The target was an SCP2 domain-containing protein from Actinomycetes: MVATVDQCRAAVLRLAERIATDKRAAGFDRTISAAVTDLGVVFHGRLRDGVLQEISTHPATDAVPAAQVRLELRGDDLLALASGRLSFVESWLTGRIRIQASLGDLLQLRKLL

The starting antibody Fv, numbered sequentially along each chain, was: VH: QVQLVQSGAEVKKPGSSVKVSCKASGGSIKFVIINWVRQAPGQGLEWMGGILLQAGITNYAQKFQGRVTITADKSTSTAYMELSSLRSEDTAVYYCARLYLFYPPSEDFYTVWGQGTTVTVSS VL: QSVLTQPPSASGTPGQRVTISCSGSSSNIENMDVNWYQQLPGTAPKLLIYDNDKRASGVPDRFSGSKSGTSASLAISGLQSEDEADYYCAAFDFSLNGAVFGGGIKLTVL

Backbone model:
Amino acid sequence: MVATVDQCRAAVLRLAERIATDKRAAGFDRTISAAVTDLGVVFHGRLRDGVLQEISTHPATDAVPAAQVRLELRGDDLLALASGRLSFVESWLTGRIRIQASLGDLLQLRKLL
Amino acid sequence: QVQLVQSGAEVKKPGSSVKVSCKASGGSIKFVIINWVRQAPGQGLEWMGGILLQAGITNYAQKFQGRVTITADKSTSTAYMELSSLRSEDTAVYYCARLYLFYPPSEDFYTVWGQGTTVTVSS
Amino acid sequence: QSVLTQPPSASGTPGQRVTISCSGSSSNIENMDVNWYQQLPGTAPKLLIYDNDKRASGVPDRFSGSKSGTSASLAISGLQSEDEADYYCAAFDFSLNGAVFGGGIKLTVL
């Protein structure tokens, strides 16, 4: 029932593979983080031209690496997003996911969602 | 019906500020972006900034950074644009325009513009 | 100076096909969706085309949009006198992190 850090890392990699096949990701170059609030970890990476690079995992207890697009969600929801069981747009509408990003970055990201 | 209704015309002196309102009525405010665009007499359209109503997330044109503040009141579905340190070249019609971050499946999703607010800056 | 470049004017006669151009860059037109707006004298702009080639509700099918590389085009077939207006292209520019407009093109129907 409760997601693990290893499961969440695998979910991040699965999402990265989906984005890598999406031609609409061309021209996007931003740092992204996902804080998994119930597990106390933050995944950090750089999404550049459809490739999620420099993926790292950090404890949430200290300085959180800066990211231009910052997500906050529970581990179960991260797994559900990666598997396609949960819609990103609906999750944001209902407050299951918090997003901190510039409006411009959201406009560019909408093509991938 | 989806509508954007703006506040009335303003006459301002140089150095003052103006605050224009834009009330969205009809339709959901989910994923709604209110853009502010101005048009000086005989000139083209110039984007000033925008706000995602539900989240309050803003974005400003570099030219106006530091002089423009865009805010929203979600309870009234109203966006505000305040431009400070007014100069004569700020004389223009100021429009708000409705966009969507994610378009709904209905025909109500298309862009709607407010009627415009004339701001005249003269001494 | 406009980030997107449009000729300042164009003209046509009733019944003709007119193509209105808009030139941009990889940070806008090439990789972001293009909208087209019509502005009749003394009125607010009106959306004609969104997402490069989709007509807004109520827009006649004689209006069509397209893009190739860093250029976008608005075509008006069967030109009518009511098509006399200013036309603007618009797109988001991800390097400027903001919306950009063309300078507008005045279409005259002769």

Every complex here was modelled, so the binding outcomes are predictions rather than measurements.

## Design 1

We begin with three replacements: heavy-chain F31G and L99Q, and light-chain F94S. F31 had rested against target V89, W92 and L93, L99 had no lasting contact, and F94 lay against target G27 and Q108.

The design ranked better and became the template, the base for further changes. The binder shifted, and heavy-chain T58 formed a backbone hydrogen bond with target L103. G31 lost the ring's contacts and Q99 only grazed target L107, but S94 hydrogen-bonded to the backbone of target A26 and, through its own backbone, to Q108. These bonds may have outweighed the lost packing, though no single replacement can take the credit.

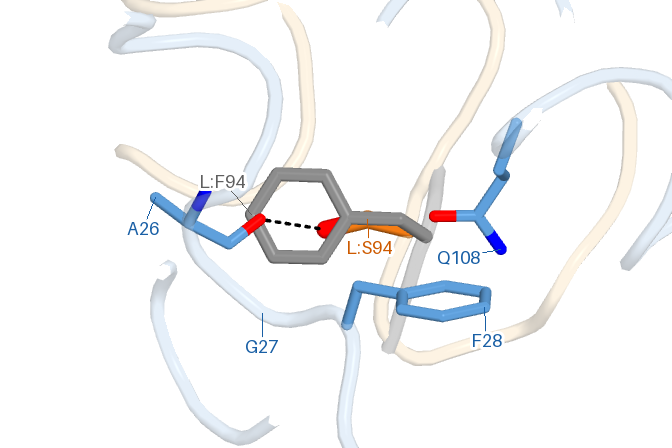
Light-chain F94S near target A26, G27 and Q108, with the old binder laid onto the new pose (old side chain gray, new orange, target blue). In every panel, a dashed line is a polar contact in that particular model; some don't hold up in repeat predictions, and the text doesn't count them.

## Design 2

Next came heavy-chain L52Q and Q54I, in CDR-H2. L52 had nestled against target W92 and L103, while Q54 brushed L93.

Predicted affinity decreased sharply, and the template stayed. In a shifted pose, I54 met target T94, but Q52 made only glancing contacts, and heavy-chain I33 and I57 both lost target L103. A polar amide probably suited this hydrophobic patch poorly, although I54 may share the blame.

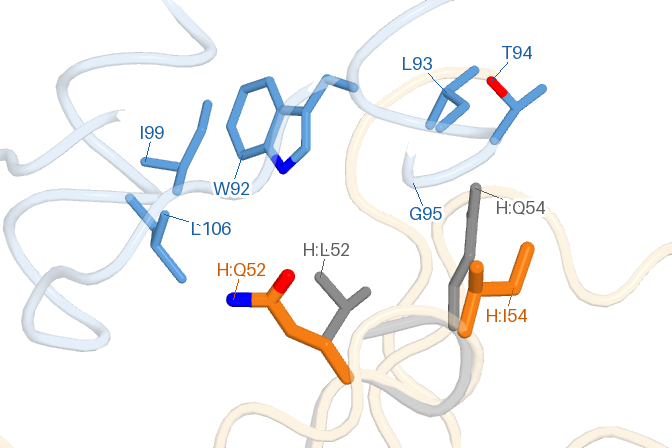
Heavy-chain L52Q and Q54I near target W92, L93 and T94, with the old binder laid onto the new pose.

## Design 3

Heavy-chain Q99V was paired with light-chain N31W. The glutamine had skimmed target L107, and the asparagine had leaned on target K23.

This ranked far worse and was dropped. The binder could not be placed reliably, so there were no contacts to explain why.

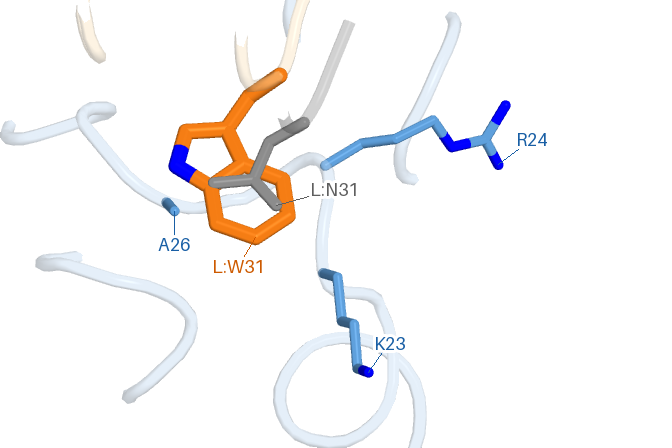
Light-chain N31W near target K23, R24 and A26.

## Design 4

Here the replacements were heavy-chain D108E and light-chain N31D. D108 had formed salt bridges with target R110 and K111, and N31 had touched K23.

The result was a predicted loss, and neither was kept. E108 lost the bridges, D31 only brushed target R24 and A26, and the heavy-chain T58 backbone bond disappeared. Gains elsewhere, including a bridge from light-chain D33 to target K111, apparently fell short. Notice that glutamate kept the charge but added length, which may have misplaced it.

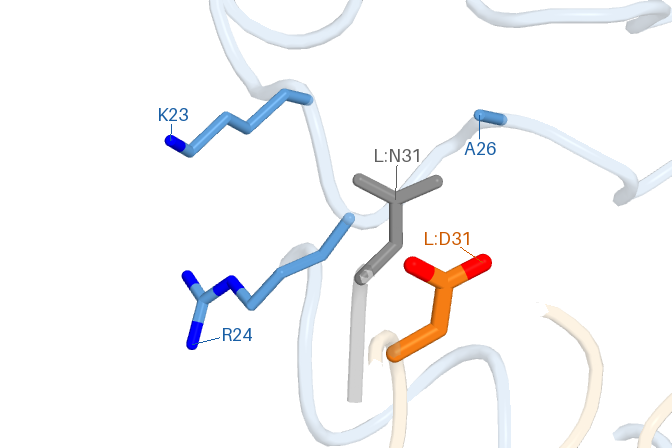
Light-chain N31D near target K23, R24 and A26.

## Design 5

Heavy-chain I57W came alone, at a CDR-H2 position that had touched target W92, L103 and L106.

It ranked worse, so isoleucine stayed. The tryptophan kept target W92 and L106 and reached I99 and Q100, but left L103. The backbone bonds from heavy-chain T58 to target L103 and from light-chain S94 to target Q108 also went. The bulky ring probably kept the binder from seating closely.

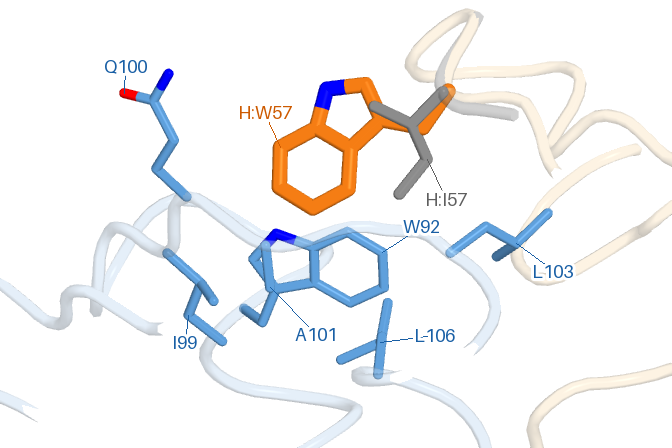
Heavy-chain I57W among target W92, I99, Q100, L103 and L106.

## Design 6

Heavy-chain Y100D and Y103A replaced two CDR-H3 tyrosines. Y100 had just reached target R110, and Y103 had no regular partner.

Predicted affinity increased, making this the template. Neither new residue held a contact with the target, so contacts did not explain the gain. Removing the rings might have changed the loop's preferred shape.

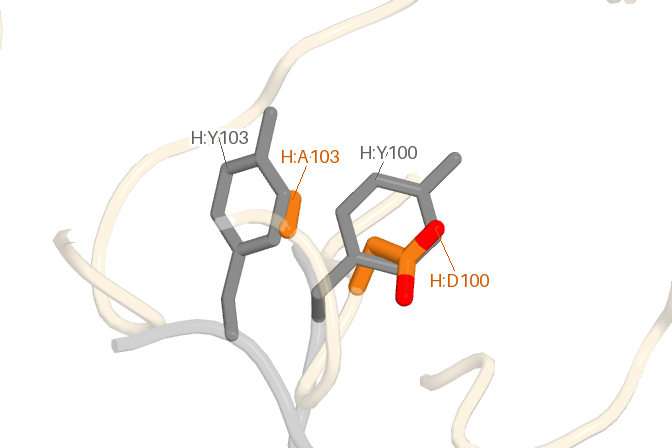
Heavy-chain Y100D and Y103A, with no target residue close enough to draw.

## Design 7

In CDR-H1, heavy-chain K30I replaced a lysine that had formed a salt bridge with target E90.

The ranking was essentially unchanged, and the template stood. Isoleucine made no lasting contact, which suggests that the bridge was worth little. That is common where water competes for the charges.

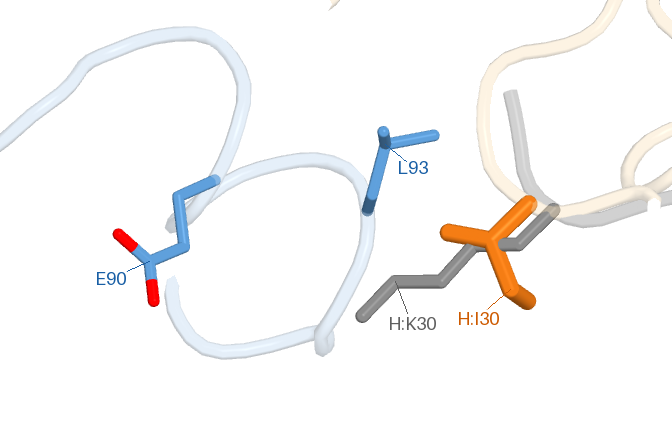
Heavy-chain K30I near target E90 and L93.

## Design 8

Back in CDR-H3, heavy-chain E107S replaced a glutamate that had lain against target R110 and formed a salt bridge with it.

This brought a predicted gain and became the template. Serine hydrogen-bonded to the same arginine. A small neutral partner may have cost less to desolvate and hold still than a long charged one.

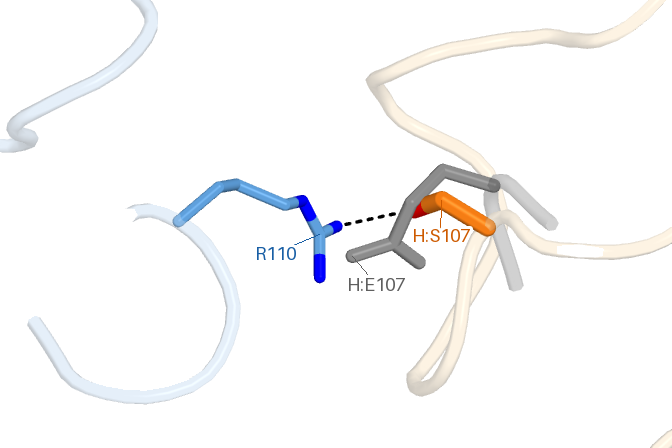
Heavy-chain E107S beside target R110.

## Design 9

Heavy-chain A103S added a hydroxyl to a residue that had been in faint contact with target R110.

Predicted affinity held about level, and alanine was retained. The serine found no consistent partner on the target, so its hydroxyl seemed to add nothing.

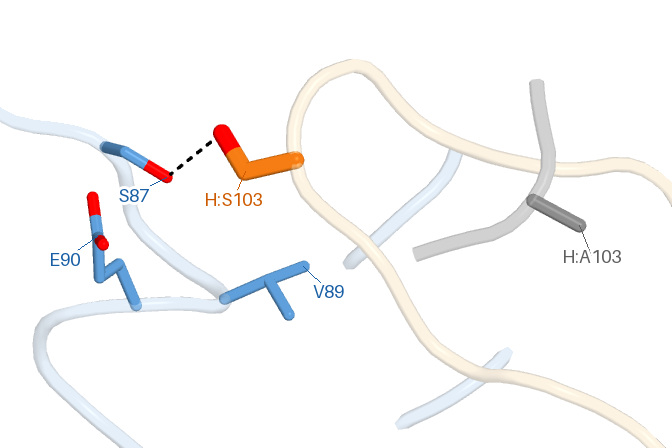
Heavy-chain A103S near target S87, V89 and E90, with the old binder laid onto the new pose.

## Design 10

Then came heavy-chain T58L and P105Q. Both old residues had hydrogen-bonded through their backbones, T58 to target L103 and P105 to target R110.

The design ranked about the same and was not adopted. Both bonds survived, and light-chain F92 picked up target G104. Bonds made by the backbone plausibly left some freedom in the choice of side chain.

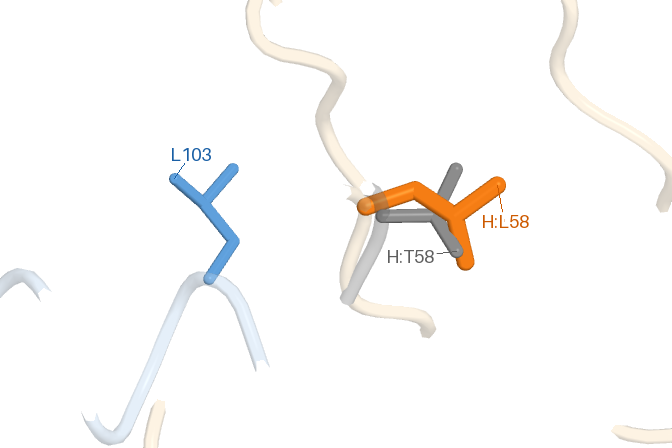
Heavy-chain T58L beside target L103.

## Design 11

Heavy-chain I57V and P105G made two residues smaller. I57 had contacted target W92, S102, L103 and L106, while P105 had its backbone bond to R110.

The pair ranked better and was carried forward as the template. V57 kept target W92 and L103, G105 kept the bond, and heavy-chain Q54 settled against target L93. Valine may have eased crowding, consistent with the predicted loss for tryptophan, or glycine may have relaxed CDR-H3. Their effects could not be separated.

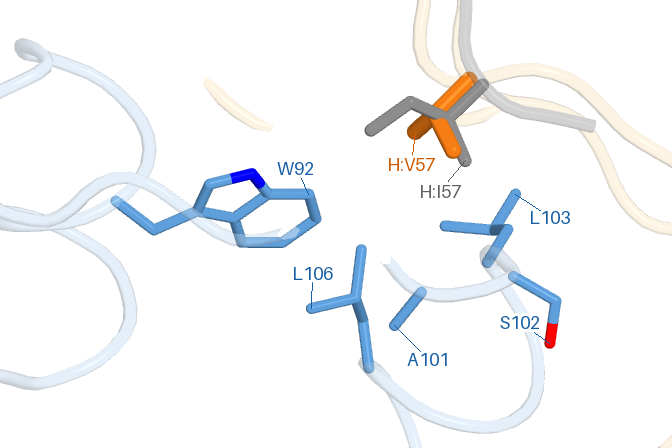
Heavy-chain I57V among target W92, S102, L103 and L106.

## Design 12

This design combined heavy-chain I33Y, T58V and D108Q. I33 had sat against target L103 and L107, T58 had bonded to the L103 backbone, and D108 had paired with K111.

The predicted loss was large, and the template remained. No trustworthy pose emerged, so we can only speculate: tyrosine may have crowded the leucines, and neutral glutamine could not have kept the salt bridge.

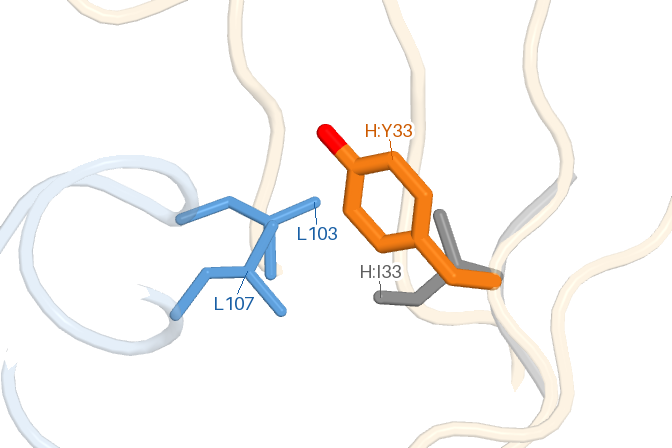
Heavy-chain I33Y near target L103 and L107, with the variant laid onto the earlier design's pose.

## Design 13

Light-chain D53N and A99S changed CDR-L2 and CDR-L3 residues that had no persistent contact with the target.

The ranking hardly moved, and neither was kept. The new residues also stayed off the target, which probably explains the indifference.

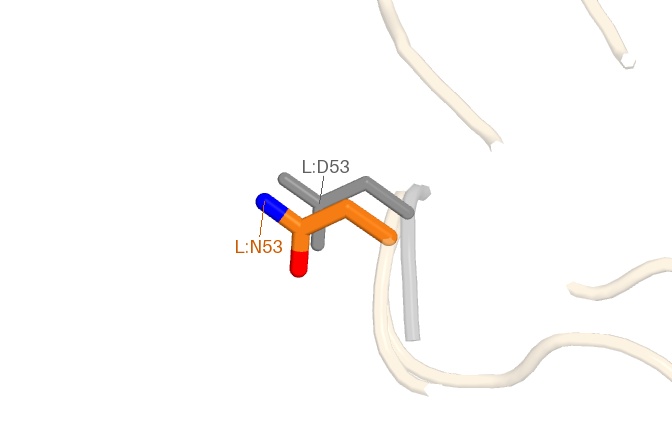
Light-chain D53N, with no target residue close enough to draw.

## Design 14

Heavy-chain K30I returned, with heavy-chain Q54S and light-chain N31R. The old residues had engaged target E90, L93 and K23, respectively.

Predicted affinity was about the same, leaving the template in place. I30 grazed target L93 and S54 lost contact. R31 lay against target R24 and A26 and hydrogen-bonded to the A26 backbone, while light-chain S94 lost its own bond there. Gains and losses may have cancelled.

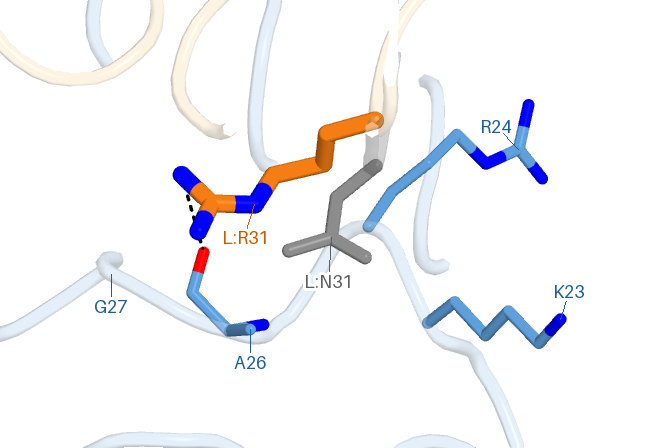
Light-chain N31R near target K23, R24, A26 and G27.

## What the predictions favored

The best overall was design 11, which ranked far better than the start and had a confidently predicted interface. It carried heavy-chain F31G, I57V, L99Q, Y100D, Y103A, P105G and E107S, with light-chain F94S.

Its sequence was: VH: QVQLVQSGAEVKKPGSSVKVSCKASGGSIKGVIINWVRQAPGQGLEWMGGILLQAGVTNYAQKFQGRVTITADKSTSTAYMELSSLRSEDTAVYYCARQDLFAPGSSDFYTVWGQGTTVTVSS VL: QSVLTQPPSASGTPGQRVTISCSGSSSNIENMDVNWYQQLPGTAPKLLIYDNDKRASGVPDRFSGSKSGTSASLAISGLQSEDEADYYCAAFDSSLNGAVFGGGIKLTVL

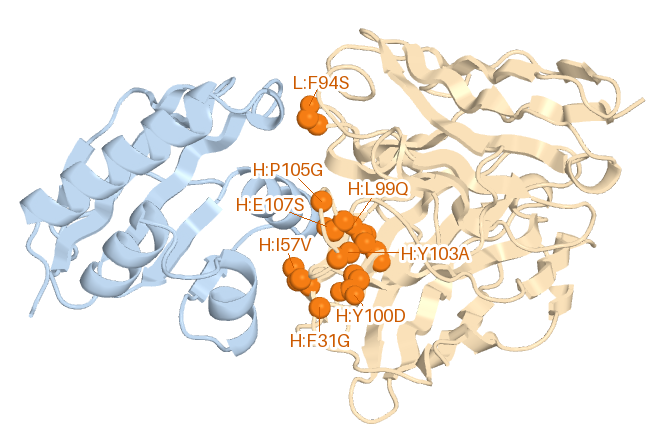
The final complex, with the target pale blue, the binder pale orange and side chains that differ from the start as orange spheres.

So what did this target want? Over its hydrophobic surface of V89, W92, L93, L103 and L107, the predictions favored aliphatic side chains at heavy-chain I33, L52 and V57. Heavy-chain L101 and F102 and light-chain F92 also covered that surface, though they were never varied.

Around target R110, they favored small CDR-H3 residues offering hydrogen bonds: heavy-chain S107 and the backbones of A103 and G105. Nearby, heavy-chain D108 supplied a short acidic partner for target K111. The favored pose also joined the backbones of heavy-chain T58 and target L103, with small polar light-chain residues bonding to the target, S94 to A26 and Q108, and N97 to D105 and Q108.

The salt bridge from heavy-chain K30 appeared dispensable. The clearest thing to avoid was a bulky ring at heavy-chain position 57. Less certainly, because these replacements came with others, the predictions argued against a polar residue at heavy-chain 52, a large aromatic at heavy-chain 33 or light-chain 31, and lengthening or neutralizing heavy-chain D108.